Engineer: How does a nanobody grip a site that mixes small polar residues and charges with aromatic rings and exposed backbone? The target is a Streptomyces protein of peptidase inhibitor family I36.

Target sequence: MKGVRAKAAIASGAVLLAGLGMAATASPAQAAKSDCSSGALCAWLSSSYAGTPGQVWGNNTDLRQYNKFNDAGSVYNNGNSCDVRLYTLKNYEGRTYLLKRGYSISALKTHFADGRFKYGIASNKWVC

Starting nanobody: QWQLVESGGGLVQAGGSLRLSCTASGRISSNFYVGWYRQTAGNEREWVAYIRGSGTTYYADSVKGRFTISRDNAKNTVYLQMNSLKPEDTAVYYCAAARLYGSGGYIEIDSASWGQGTPVTVSS

Analyst: The starting model uses both framework and loops. Numbering each chain sequentially, binder Arg45 and Trp47 meet target Ser34, binder Tyr33 and Tyr50 sit against target Trp57, and CDR3 runs along the target strand around Gln55. All structures and binding effects here are computed predictions, not measurements.

Engineer: Does p.Ala112Val in the binder compromise recognition of the target?

Analyst: Yes, predicted recognition suffers. This CDR3 alanine makes no consistent target contact, and the valine variant cannot be placed reliably, so the contacts leave the decline unexplained.

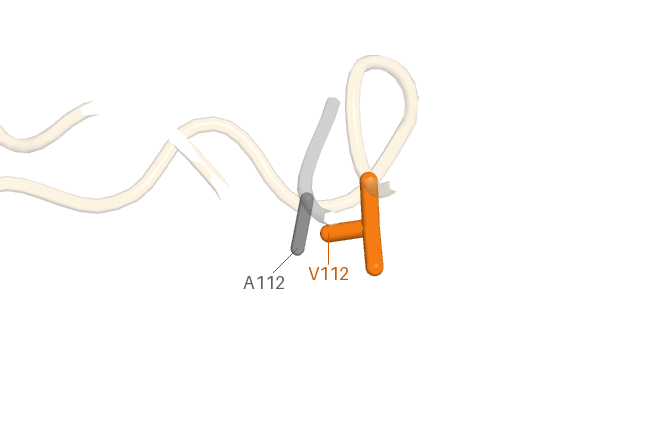
The p.Ala112Val site, with no target residue near enough to draw; close-ups show old side chains in gray, new ones in orange and target residues in blue. The close-ups each come from a single predicted structure, whose polar contacts are dashed; only those that persist from model to model count as bonds in the text.

Engineer: If we introduce p.Gly104Arg, should we expect the binder to improve?

Analyst: No, expect a decline. This CDR3 glycine only grazes target Trp57. The variant has no dependable pose, but a long, charged side chain may be hard to accommodate here.

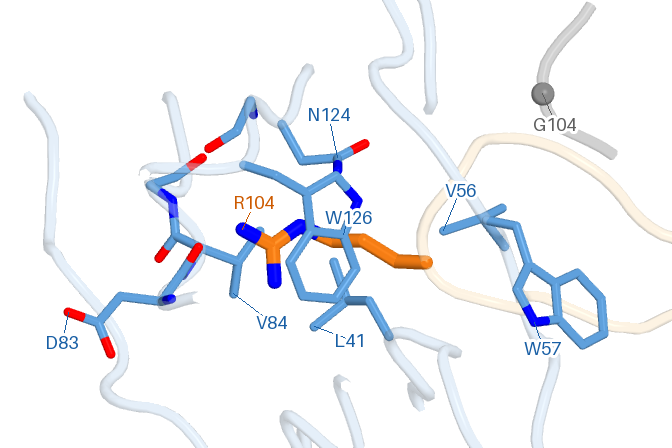
The p.Gly104Arg variant laid onto the earlier pose, near target residues including Val56, Trp57 and Arg85.

Engineer: Would p.Tyr33Phe bind less well than the starting design?

Analyst: Yes, less well, by prediction. In CDR1, Tyr33 rests against target Trp57 and hydrogen-bonds to target Ser37. Phenylalanine keeps the ring without the hydroxyl, suggesting that the bond matters, although the variant's placement is uncertain.

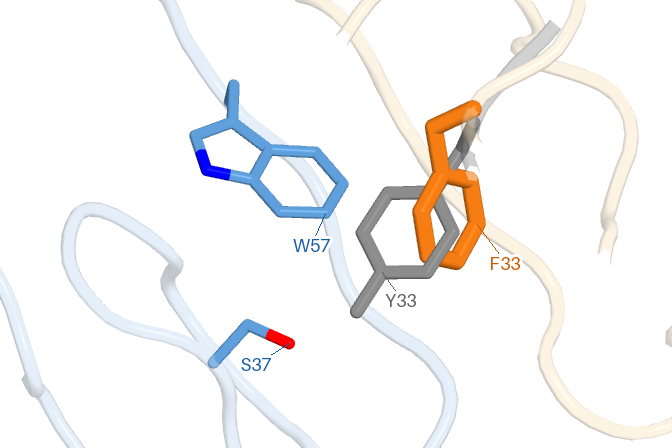
The p.Tyr33Phe variant laid onto the earlier pose, with target Ser37 and Trp57.

Engineer: Does p.Leu100Tyr compromise recognition?

Analyst: Yes, modelled recognition is poorer. Leu100 in CDR3 just brushes target Trp57. A larger ring could in principle add contact, but no trustworthy pose emerges, and the cause is unclear.

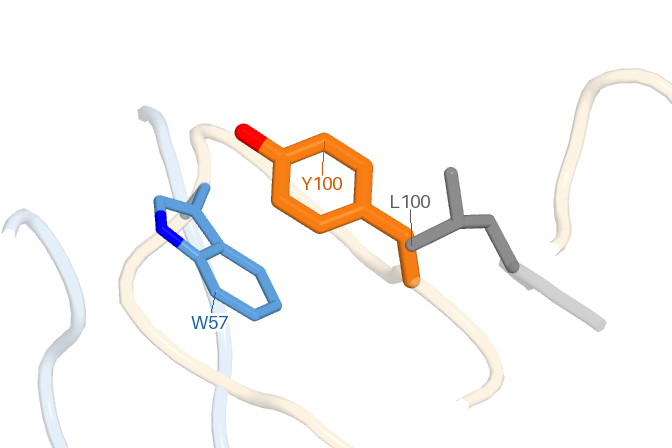
The p.Leu100Tyr variant laid onto the earlier pose, with target Trp57.

Engineer: Should we expect an improvement from p.Ile109Asp?

Analyst: No, expect weaker binding. This CDR3 isoleucine lightly touches target Pro53 and Gln55. Aspartate's contacts are unresolved; its charge may be costly to draw out of water without a partner.

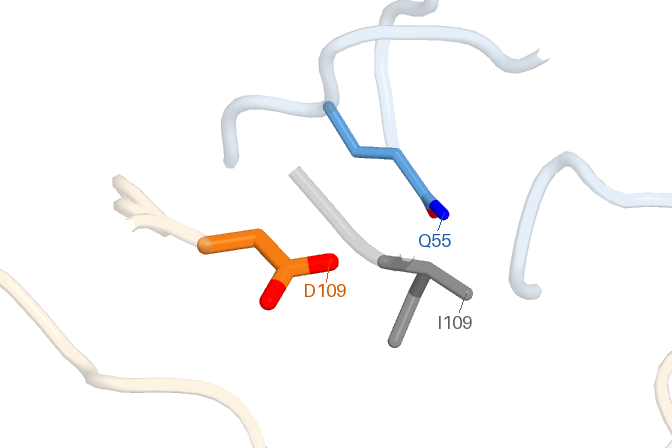
The p.Ile109Asp variant laid onto the earlier pose, with target Gln55.

Engineer: Would p.Tyr33Thr bind less well?

Analyst: Yes, predicted binding falls, and the start remains the best design so far. The pose is uncertain, but threonine's hydroxyl probably cannot reach target Ser37 as tyrosine's does, and no ring remains to meet target Trp57.

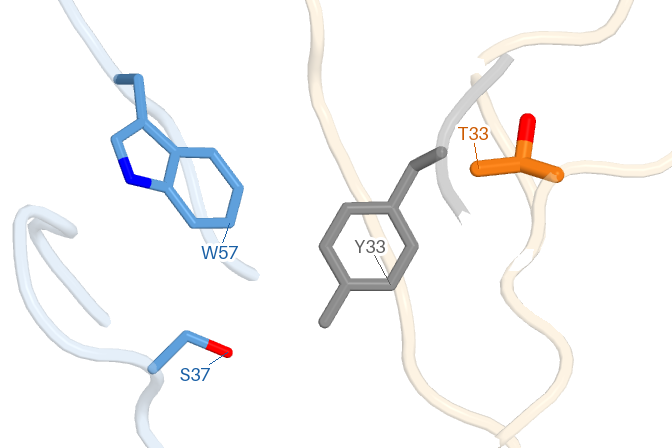
The p.Tyr33Thr mutation beside target Ser37 and Trp57.

Engineer: Does p.Glu108Asp compromise recognition?

Analyst: No, predicted recognition improves, and the mutation is carried forward. Either acid at this CDR3 position lies against target Lys68 and forms a salt bridge with it. With aspartate the pose shifts, and binder Ile109 gains a backbone hydrogen bond with target Pro53. The shorter side chain may draw the loop closer while preserving the charge pair.

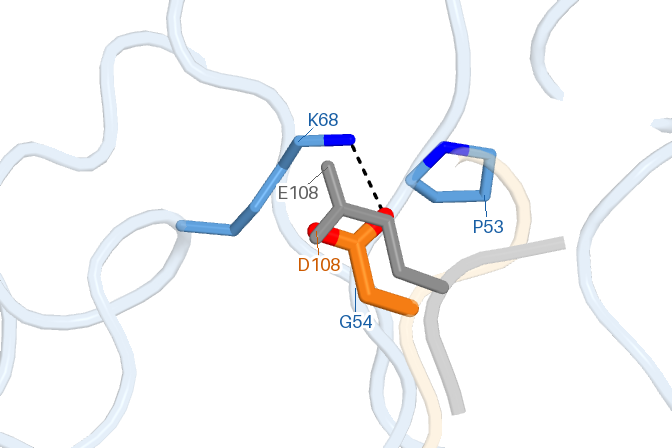
The p.Glu108Asp mutation with target Pro53, Gly54 and Lys68.

Engineer: If we add p.Gly105Tyr, should the binder improve?

Analyst: No, expect a steep decline. Gly105 in CDR3 shares a backbone hydrogen bond with target Trp57. The variant cannot be positioned with confidence; tyrosine may crowd the site or disfavor the backbone shape that bond needs.

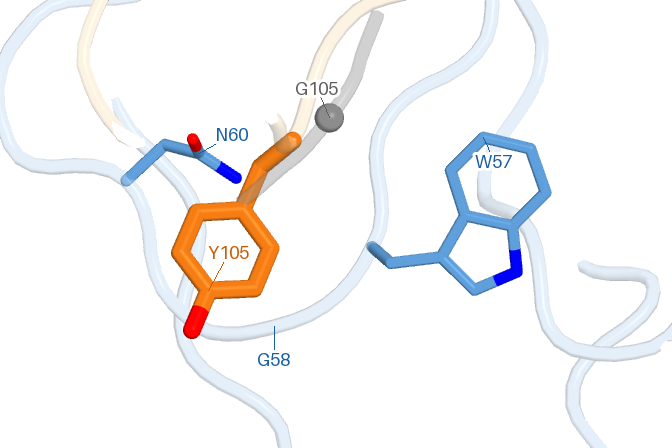
The p.Gly105Tyr mutation with target Trp57, Gly58 and Asn60.

Engineer: Would p.Gly102Met bind less well than the best design so far?

Analyst: Yes, far less well in the prediction. This CDR3 glycine hardly meets target Tyr66, and methionine yields no reliable pose. So faint a contact does not explain the loss, which may reflect bulk or loop shape.

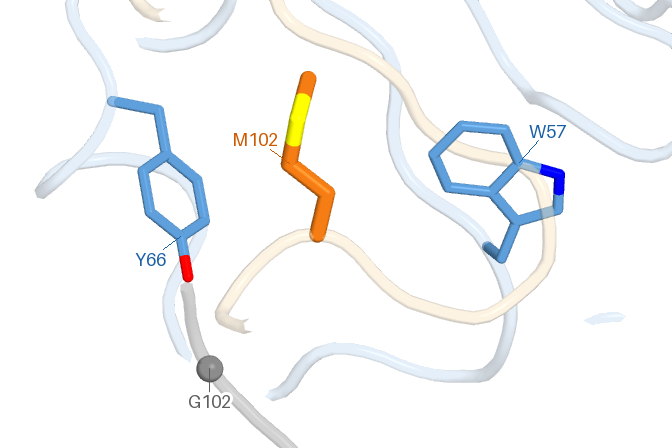
The p.Gly102Met variant laid onto the earlier pose, with target Trp57 and Tyr66.

Engineer: Does p.Gly102Ala compromise recognition?

Analyst: Yes, predicted recognition is severely compromised, again without a settled pose. Even a methyl group is costly at this position near target Tyr66. The loop may need backbone angles that only glycine readily adopts, or have no room for a side chain.

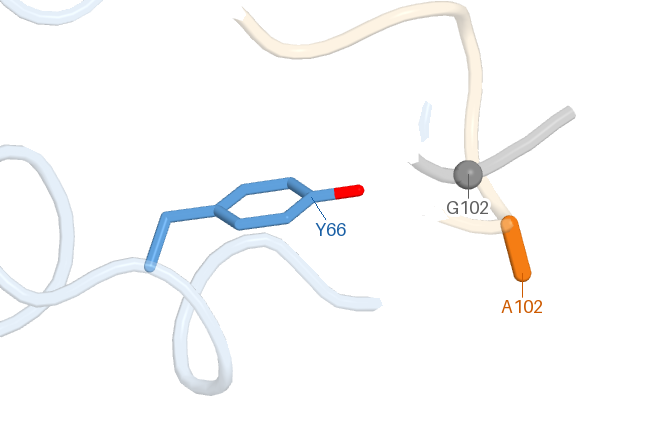
The p.Gly102Ala mutation beside target Tyr66.

Engineer: If we introduce p.Tyr106His, should we expect a gain?

Analyst: No, expect a decline. Tyr106 in CDR3 nestles among target Gly54, Gln55, Val56, Tyr66 and Phe69. Histidine's placement is uncertain, but its smaller, more polar ring probably fills this partly aromatic patch less well.

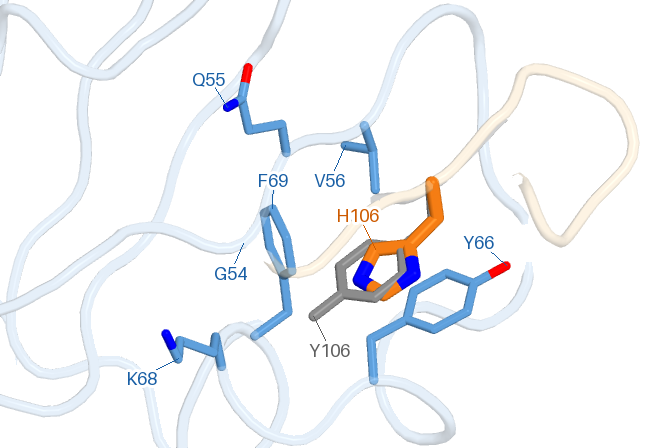
The p.Tyr106His mutation among target residues including Val56, Tyr66 and Phe69.

Engineer: Would p.Tyr50Leu bind less well?

Analyst: Yes, much weaker binding is predicted. Tyr50 in CDR2 lies against target Ser37 and Trp57 and hydrogen-bonds to that tryptophan. Leucine gives no dependable pose. It removes both ring and hydroxyl, so this trial cannot separate their contributions.

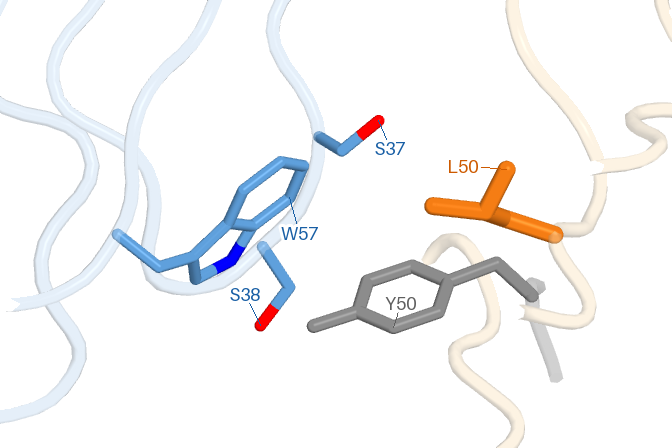
The p.Tyr50Leu mutation with target Ser37, Ser38 and Trp57.

Engineer: Does p.Tyr58Asn compromise recognition?

Analyst: No, predicted recognition improves greatly, and it joins p.Glu108Asp in the best design so far. The CDR2 tyrosine only skims target Ser38 and Asn80, whereas asparagine settles against Ser38. The pose shifts, and framework Glu44 gains a hydrogen bond to the backbone of target Ala31. A compact polar residue may let the binder seat better against these polar loops.

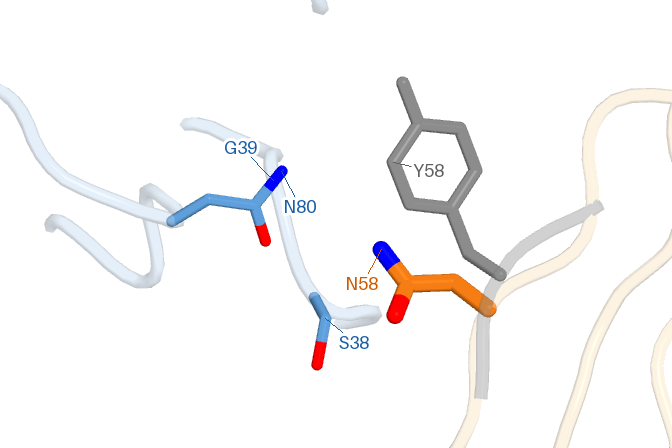
The p.Tyr58Asn mutation with target Ser38, Gly39 and Asn80.

Engineer: Should we expect p.Ile107Ser to improve on that?

Analyst: No, expect a large decline. Both residues pair their CDR3 backbone with target Gln55. Serine adds a hydrogen bond to Gln55 but gives up isoleucine's packing against it and target Trp57, and binder Glu44 loses its bond to target Ala31. The new polar contact apparently cannot replace the nonpolar cover.

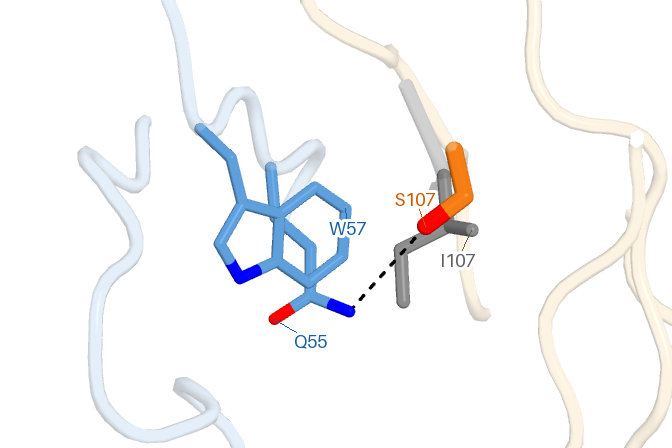
The p.Ile107Ser mutation with target Gln55 and Trp57.

Engineer: Would p.Tyr33Gln bind less well than the best design so far?

Analyst: Yes, less well as modelled. Glutamine loses the hydrogen bond to target Ser37 and scarcely reaches target Trp57, while binder Ile107 stops packing against target Gln55. Binder Glu46 gains contact with target Ser34, and binder Trp47 a hydrogen bond to Ser37, apparently without compensating. Together with phenylalanine and threonine, this suggests that the position needs both ring and hydroxyl.

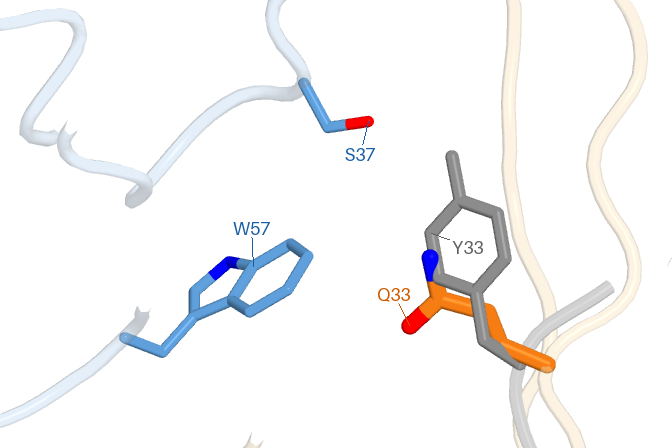
The p.Tyr33Gln mutation beside target Ser37 and Trp57.

Engineer: Does p.Ile109Leu compromise recognition?

Analyst: No, computed recognition improves, and leucine is kept. The backbone hydrogen bond with target Pro53 persists, while packing moves from target Thr52 to Asp35 and Pro53. The pose shifts, costing binder Glu44 its bond to target Ala31 and binder Asn58 its contact with target Ser38. Given aspartate's earlier decline, this CDR3 position seems to prefer a nonpolar side chain, with leucine's branching perhaps fitting better.

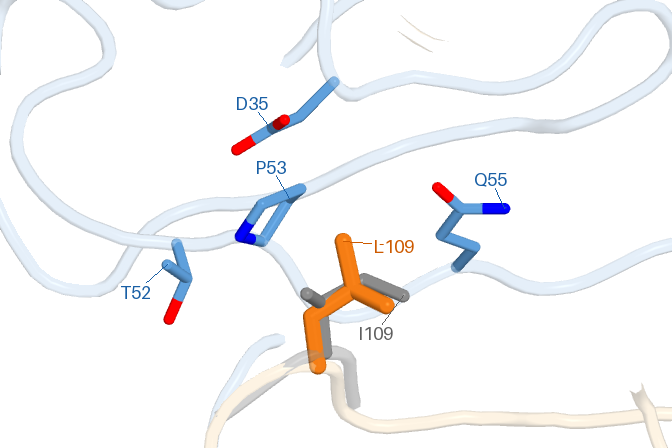
The p.Ile109Leu mutation, with the old binder laid onto the new pose beside target Asp35, Thr52, Pro53 and Gln55.

Engineer: Which design is best overall?

Analyst: The p.Tyr58Asn/p.Glu108Asp/p.Ile109Leu variant, which is predicted to bind far better than the start and has a confidently modelled interface.

Final sequence: QWQLVESGGGLVQAGGSLRLSCTASGRISSNFYVGWYRQTAGNEREWVAYIRGSGTTNYADSVKGRFTISRDNAKNTVYLQMNSLKPEDTAVYYCAAARLYGSGGYIDLDSASWGQGTPVTVSS

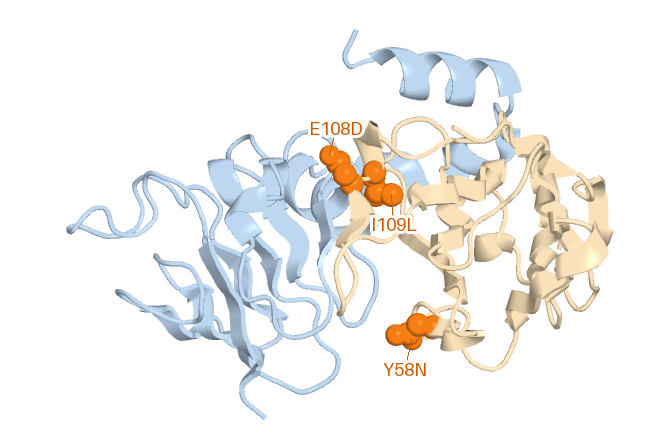
The whole final complex, with the target pale blue, the binder pale orange and side chains that differ from the start as orange spheres.

Engineer: What does this target want from a binder?

Analyst: The predictions favor a CDR3 whose backbone at Gly105, Ile107 and Leu109 pairs with target Trp57, Gln55 and Pro53, respectively. They favor nonpolar side chains at binder positions 107 and 109, tyrosine at 106 against target Tyr66 and Phe69, and a short acid at 108. In the final model, binder Asp108 and Asp110 both form salt bridges with target Lys68.

Outside CDR3, they favor tyrosines at binder positions 33 and 50, combining packing with hydrogen bonds around target Ser37 and Trp57. Asparagine is preferred to tyrosine at 58, though its own contact does not persist. Framework Tyr37, Glu44, Arg45 and Trp47 meet the target stretch from Ala31 to Ser38, with a salt bridge from Arg45 to target Asp35, but no trial varies them.

The predictions argue against replacing the binder glycines at 102, 104 and 105, enlarging Leu100 or Ala112, or trading nonpolar CDR3 packing for small polar or charged side chains.